# Side-chain replacements in a minibinder against a HEPN domain-containing protein

A tyrosine on a helix, with leucine and methionine on the neighbouring turns and charged residues beyond them, marked the site on the target, a HEPN domain-containing protein from Bacillota. The starting design was a helical minibinder of 93 residues. All structures and outcomes described here were model predictions, not experimental results.

Target sequence: MLPENRQALMRYRLSMAKERLDSSKLLLEHASYKDSIGRSYYAMFTAVRAILALDGVDFKKHAGVISYFQREYVKTKIFDVKYSKYLSQAFQIRNNTDYADFFVVSEGEAEEQYERAQDFYKAIARYLIERNTES

Starting design: DSDDIDDAMDEAEEMVENALDKSNGKSSAILKGMEKFAEFMEKVLEKFPEEKEKVKKQFRILLAYFKSALVKKGLMKNKEVAEAFEELEKILQ

Predicted structure:
């Protein structure tokens, strides 16, 4: 059985990922596309951190978290390779929005990132339920 | 604003982790960390008065983690630590 404190941290991070996903949708609906894209990234990133909670690991940099997920969960075929692309491309977009006064985000780009984050979140949530129930 | 709440909750999680890491089993260090955390929770609730119930819900979940970690470290056996934790919970009532 997994330690109680790891399960509690996982539940906290998964709830935060859901909140960020919901915030992304609200921002998208209010035409706040740049902010919506940011929340979509953080929803996916935080969902990965929920997995890390169960593994008992942590990383100080976003790139470390992303690399760990790719190595331990995508290369191993636990998750489809598309989820590695979703996460890494969202991270690139987040880095670009940090740099550019002229960075322009379309409704279509924000909508696509939200849809990817929703798919990503659902896959991770399903995995975490199955892992904890061990059926 | 939801952006600021997300940042606040990320900072809250880091404060809990730092308090647990720096305690090294010492009740005086964890009590100081809990005091700082209490002050932070009150500041966040004051900053987002229209979202108080959402923020309280998120903090309650984080406190469940904090409590489980304190129990694992044996720190909840200390009466002052247990009382300080009850004070954290009271902030969220």
């Amino acid at each position: 059985m997994l330690p109680e404190n790891r399960q509690a941290l996982m539940r906290y991070r998964l709830s935060m990922a859901k909140e960020r996903l919901d915030s992304s949708k609200l921002l998208l609906e209010h035409a706040s596309y740049k902010d919506s894209i940011g929340r979509s990234y953080y929803a996916m990133f935080t969902a990965v951190r929920a997995i890390l909670a169960l593994d008992g690991v942590d990383f100080k940099k976003h790139a470390g978290v992303i690399s760990y997920f790719q190595r331990e969960y995508v290369k191993t075929k636990i998750f489809d390779v598309k989820y590695s692309k979703y996460l890494s491309q969202a991270f690139q977009i987040r880095n670009n929005t940090d740099y550019a006064d002229f960075f322009v985000v379309s409704e279509g780009e924000a909508e696509e990132q939200y849809e990817r984050a929703q798919d990503f979140y659902k896959a991770i949530a399903r995995y975490l339920i199955e892992r904890n129930t061990e059926s | 604003d939801s952006d600021d709440i997300d940042d606040a909750m990320d900072e809250a999680e880091e404060m809990v982790e730092n308090a647990l890491d720096k305690s090294n089993g010492k009740s005086s260090a964890i009590l100081k960390g809990m005091e700082k955390f209490a002050e932070f929770m009150e500041k966040v609730l004051e900053k987002f008065p229209e979202e108080k119930e959402k923020v309280k819900k998120q903090f309650r979940i984080l406190l469940a983690y904090f409590k489980s970690a304190l129990v694992k470290k044996g720190l909840m056996k200390n009466k002052e630590v247990a009382e300080a934790f009850e004070e954290l919970e009271k902030i969220l009532q």

At the start, the target's Tyr12 lay against Met9 and Glu13 of binder helix 1 and Ile61 and Leu62 of binder helix 3. Acidic residues on helix 1 paired with target arginines. Each mutant was compared with the working design, the best one up to that point.

## Gln58Arg

Versus the working design, Gln58Arg was predicted to bind worse. Gln58, on helix 3, had rested against the target's Met16, and the mutant could not be placed reliably on the target. A longer, charged side chain may have suited that nonpolar neighbour poorly. Gln58 was retained.

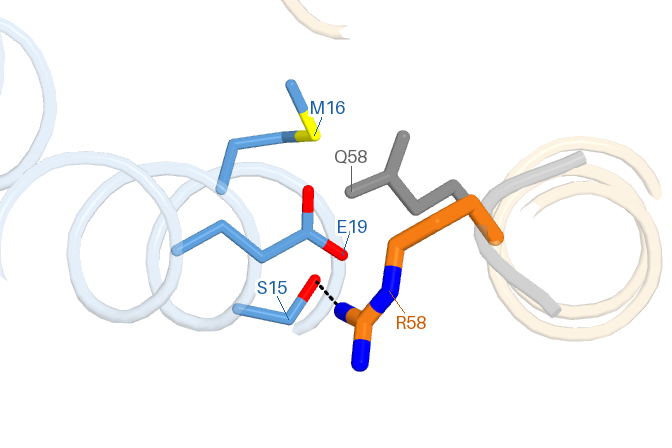
Gln58Arg is shown with the old side chain in gray, the new one in orange and the target's Ser15, Met16 and Glu19 in blue. Each close-up shows one of several predicted models, with close polar atoms joined by dashes; the text goes by what most predictions agree on, which may be fewer bonds.

## Leu62Val

After Leu62Val, the binder was predicted to lose affinity relative to the working design. Leu62, on helix 3, had packed against the target's Tyr12, whereas the mutant had no dependable binding geometry. Valine is shorter and less favourable in helices, so it may have failed to reach the ring or unsettled the helix. Leu62 stayed.

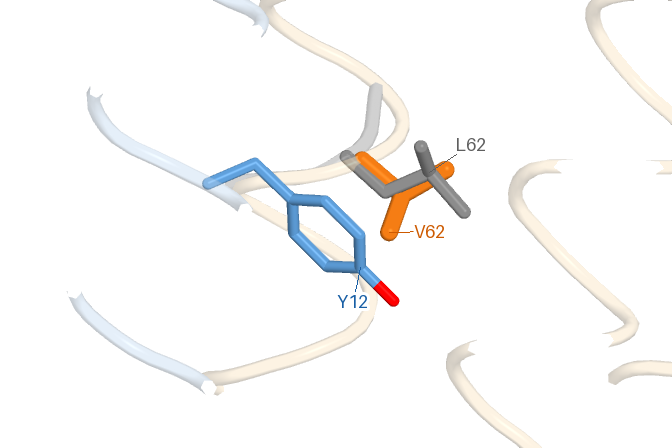
Leu62Val is shown beside the target's Tyr12, with the mutant laid onto the earlier design's pose.

## Ser2Asp and Glu13Tyr

The mutant carrying Ser2Asp and Glu13Tyr, both on helix 1, gave a predicted affinity loss. Ser2 had only grazed the target's Ser23 and Arg39, while Glu13 had lain against the target's Tyr12 and formed salt bridges with Arg13 and Arg49. The mutant's placement was uncertain. Removing the carboxylate that paired with those arginines was a plausible cause, but neither replacement was tested alone. Both were discarded.

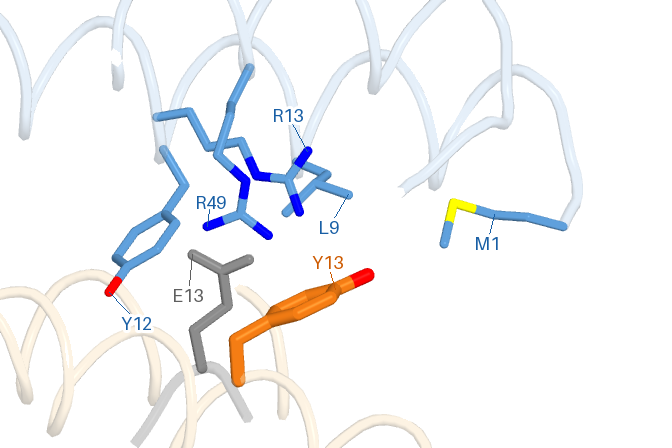
Glu13Tyr is shown among the target's Met1, Leu9, Tyr12, Arg13 and Arg49.

## Lys54Glu and Tyr65Phe

Versus the working design, the mutant with Lys54Glu and Tyr65Phe, both on helix 3, was predicted to bind better. Lys54 had paired with the target's Glu19; Glu54 instead formed a salt bridge with the target's Arg39 and a hydrogen bond to Ser23. Tyr65 had covered the target's Asn5, Ala8 and Leu9, whereas Phe65, lacking the hydroxyl, met the more hydrophobic set of Ala8, Leu9 and Tyr12.

The binder also shifted. Its Asp6 and Asp7 reached the target's Tyr42, and its Glu17 reached the target's Leu9. Binder Asp3 lost a salt bridge with the target's Arg39 but escaped the like charge of Asp35. The gain could not be assigned to either replacement, and both entered the working design.

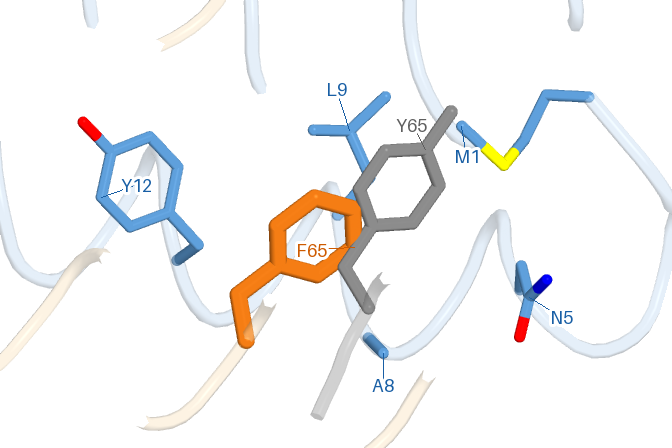
Tyr65Phe is shown with the target's Met1, Asn5, Ala8, Leu9 and Tyr12.

## Ser68Glu

After Ser68Glu, the binder showed a computed gain in affinity over the working design. Ser68, on helix 3, had scarcely reached the target's Ala8. Glu68 lay against that alanine and formed a salt bridge with the target's Arg11, suggesting that both its length and its charge were useful. The replacement was carried forward.

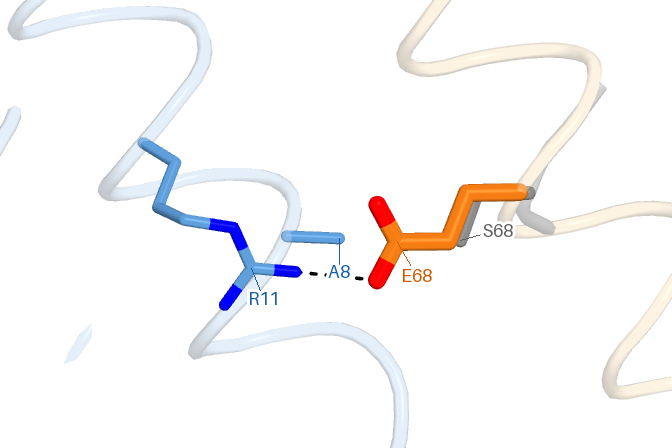
Ser68Glu is shown with the target's Ala8 and Arg11.

## Ser2Pro and Lys57Arg

The mutant combining Ser2Pro and Lys57Arg gave approximate parity in predicted affinity. Ser2 had leaned on the target's Arg39, but Pro2 made no lasting contact. On helix 3, Arg57 reproduced the lysine's packing and salt bridge with the target's Glu19. Binder Glu13 also lost contact with the target's Leu9, with no evident net cost. Neither replacement was kept.

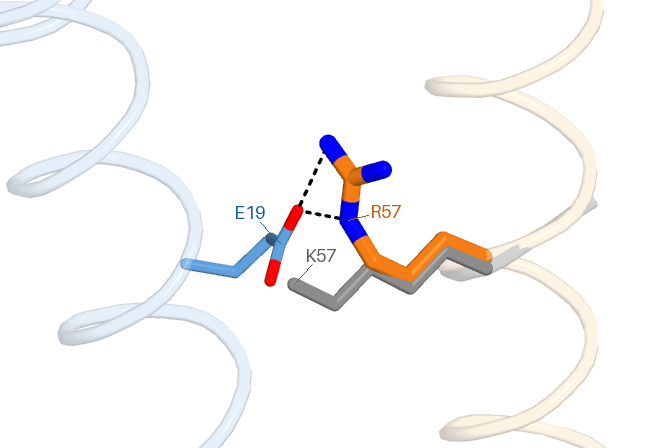
Lys57Arg is shown opposite the target's Glu19.

## Lys57Arg

Versus the working design, Lys57Arg alone was predicted to bind about equally well. Both side chains lay along the target's Glu19 and formed a salt bridge with it, so either positive group appeared adequate. Packing was lost between binder Asp6 and target Arg39, and between binder Met9 and target Met16. The working design kept its lysine.

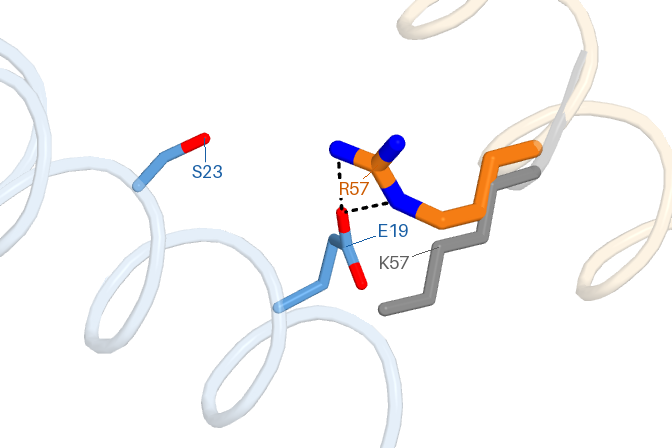
Lys57Arg is shown with the target's Glu19 and Ser23.

## Ile61Leu

After Ile61Leu, the binder showed a large predicted gain in affinity over the working design. Ile61, on helix 3, had contacted the target's Tyr12, Met16 and Glu19; Leu61 kept Tyr12 and Glu19 and exchanged Met16 for Ser15. That modest change did not explain the size of the gain. Leucine branches farther from the backbone and favours helices more, so it may have fitted better beside the tyrosine. Leu61 joined the working design.

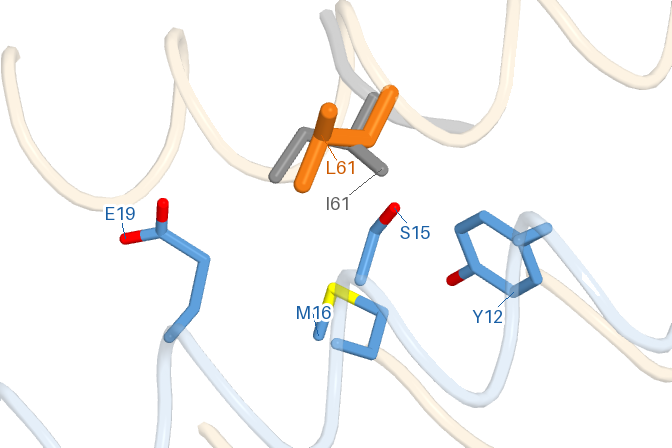
Ile61Leu is shown with the target's Tyr12, Ser15, Met16 and Glu19.

## Lys57Arg in the Leu61 background

With Leu61 in place, the Lys57Arg mutant gave essentially unchanged predicted affinity. Arginine again preserved the lysine's packing and charge pairing with the target's Glu19. The new leucine a helical turn away had apparently created no preference between them, and Lys57 remained.

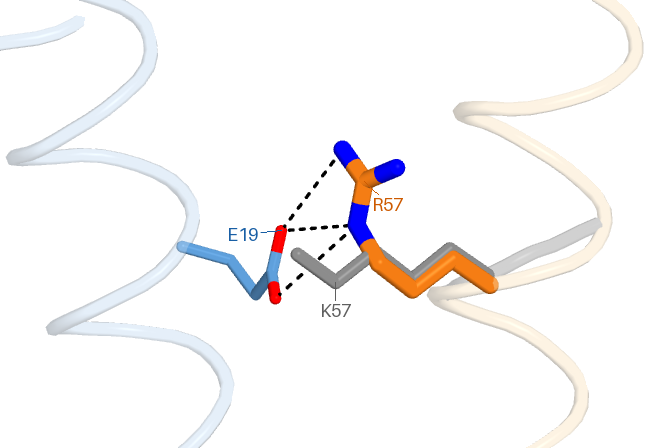
Lys57Arg is shown next to the target's Glu19.

## Ala69Val

Versus the working design, Ala69Val was modelled as binding about equally well. Ala69, on helix 3, had only brushed the target's Asn5, and the larger valine packed against it. Binder Ser2 also gained a hydrogen bond to the backbone of the target's Asp35. Extra nonpolar surface against a polar amide probably offered little, and the replacement was not adopted.

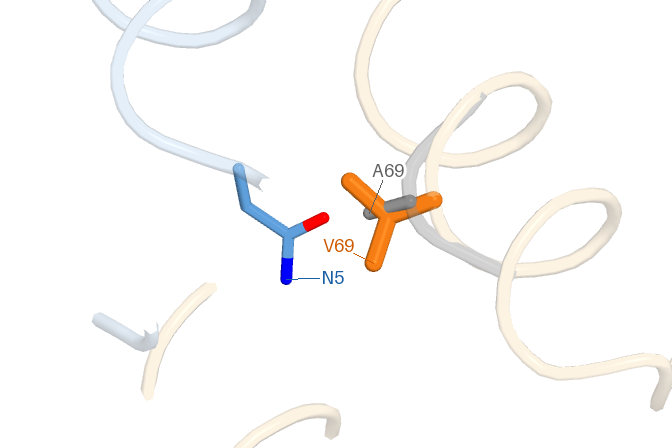
Ala69Val is shown beside the target's Asn5.

## Asp21Asn

After Asp21Asn, the binder was expected to roughly match the working design in affinity. At this helix 1 position, aspartate and asparagine alike made only glancing contact with the target's Met1 and Leu2. The charge seemed unimportant at this edge of the interface, and Asp21 was left in place.

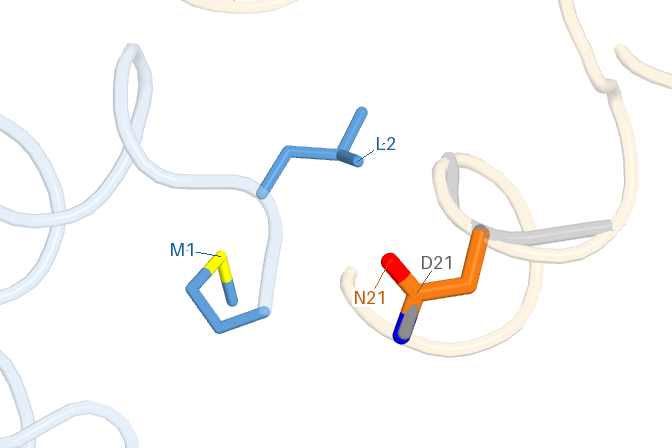
Asp21Asn is shown near the target's Met1 and Leu2.

## Phe65Val

The Phe65Val mutant gave a large predicted affinity loss. Phe65 had spanned the target's Ala8, Leu9 and Tyr12, and with valine no convincing complex emerged. Tyrosine and phenylalanine had both supported a defined interface, which suggested that this patch needed a broad side chain and that valine was too small. Phe65 was retained.

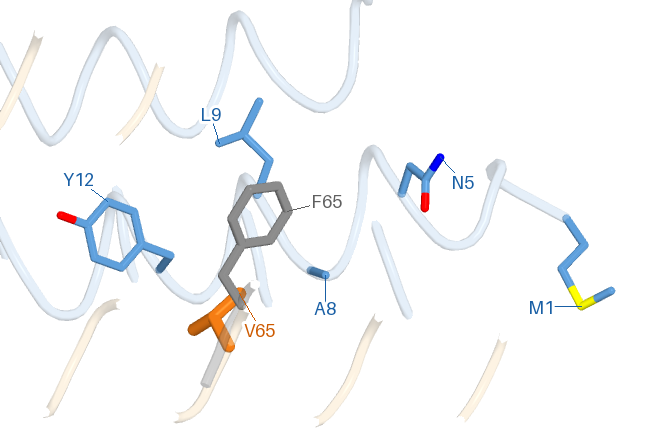
Phe65Val is shown with the target's Met1, Asn5, Ala8, Leu9 and Tyr12.

## Ser2Pro and Ala38Gly

Versus the working design, the mutant with Ser2Pro and Ala38Gly was predicted to bind about as well. Pro2 gave up the serine's hydrogen bond to the target's Asp35 and its packing against Arg39, but still touched Asp35 and kept a backbone hydrogen bond with Arg39. Binder position 38, on helix 2, had no persistent target contact as either residue. The serine hydroxyl thus appeared dispensable. Neither replacement was carried forward.

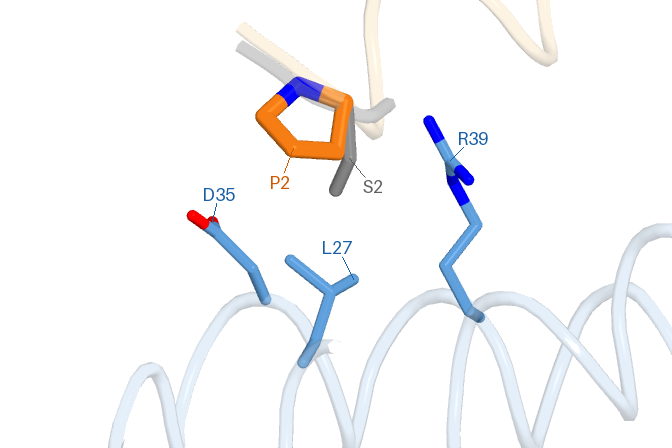
Ser2Pro is shown with the target's Leu27, Asp35 and Arg39.

## Leu61Glu

After Leu61Glu, the binder showed a large computed loss in affinity relative to the working design. Leu61 had fitted against the target's Tyr12, Ser15 and Glu19. Glu61 still met Tyr12 and hydrogen-bonded to Ser15, but brought a negative charge close to Glu19. Binder Lys57 lost its packing and salt bridge with that glutamate, and binder Ser2 its packing against the target's Asp35. Repulsion and the cost of partly burying a carboxylate probably outweighed the new hydrogen bond. Leu61 stayed.

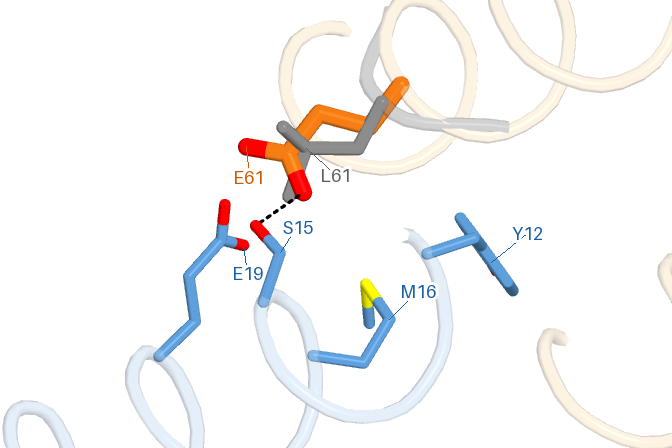
Leu61Glu is shown among the target's Tyr12, Ser15, Met16 and Glu19.

## Glu54Gln

The Glu54Gln mutant gave near parity in predicted affinity. The salt bridge from Glu54 to the target's Arg39 gave way to a hydrogen bond from Gln54 to the target's Ser23. Meanwhile, the target's Glu19 gained contact with binder Gln58 and lost it with binder Leu61. A negative charge therefore seemed unnecessary at position 54, although Glu54 was kept.

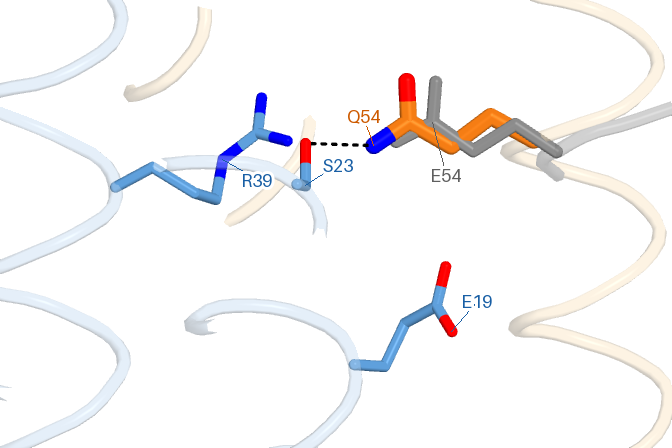
Glu54Gln is shown with the target's Glu19, Ser23 and Arg39.

## Met9Trp

Versus the working design, Met9Trp was predicted to bind far worse. Met9, on helix 1, had rested on the target's Met16. Trp9 kept that contact and extended to the target's Arg20, while binder Asp6 lost its packing and backbone hydrogen bond with that arginine. Binder Ser2 also stopped packing against the target's Asp35. The rigid, bulky indole may have crowded a space that suited flexible methionine. The replacement was discarded.

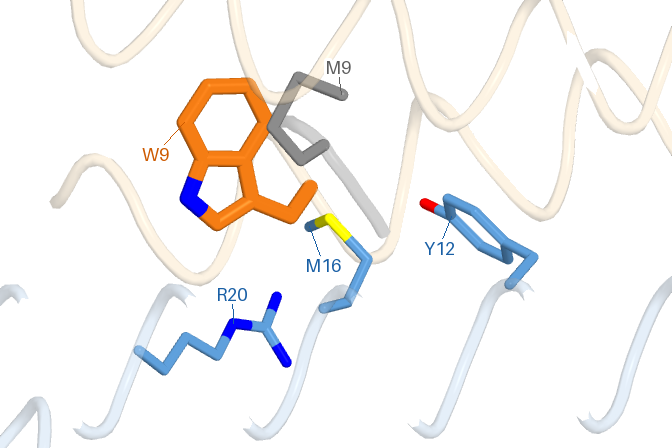
Met9Trp is shown with the target's Tyr12, Met16 and Arg20.

## The design with Lys54Glu, Ile61Leu, Tyr65Phe and Ser68Glu

The best design overall carried these four replacements, all on helix 3. It was predicted to bind far better than the starting design, and its interface was modelled with confidence.

Final design: DSDDIDDAMDEAEEMVENALDKSNGKSSAILKGMEKFAEFMEKVLEKFPEEKEEVKKQFRLLLAFFKEALVKKGLMKNKEVAEAFEELEKILQ

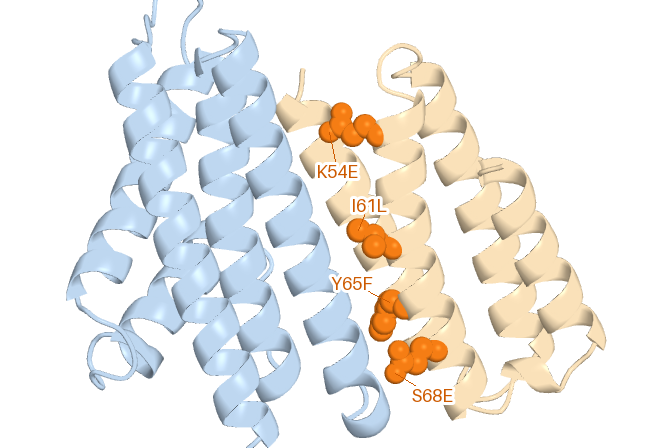
The final complex is shown with the target in pale blue, the binder in pale orange and the side chains that differ from the start as orange spheres.

## What the predictions favoured against this target

The predictions favoured a closely fitted hydrophobic centre around the target's Tyr12. On the binder, this meant leucine at positions 61 and 62 and an aromatic ring at 65, with Met9 and Gln58 against the target's Met16.

Complementary charges surrounded that centre. Binder Asp6, Asp10, Glu13 and Glu17 faced the target's cluster of Arg13, Arg20, Arg39 and Arg49, although none was varied alone. Glutamate at binder position 68 reached the target's Arg11 and raised predicted affinity. Lysine or arginine served at binder position 57, and glutamate or glutamine at 54, while Pro2, Asn21, Gly38 and Val69 were tolerated without benefit.

The replacements most clearly to avoid were an acid at binder position 61, beside the target's Glu19, a side chain as small as valine at 65, and one as bulky as tryptophan at 9. The predictions also disfavoured valine at 62, arginine at 58, and the combination of Ser2Asp with Glu13Tyr.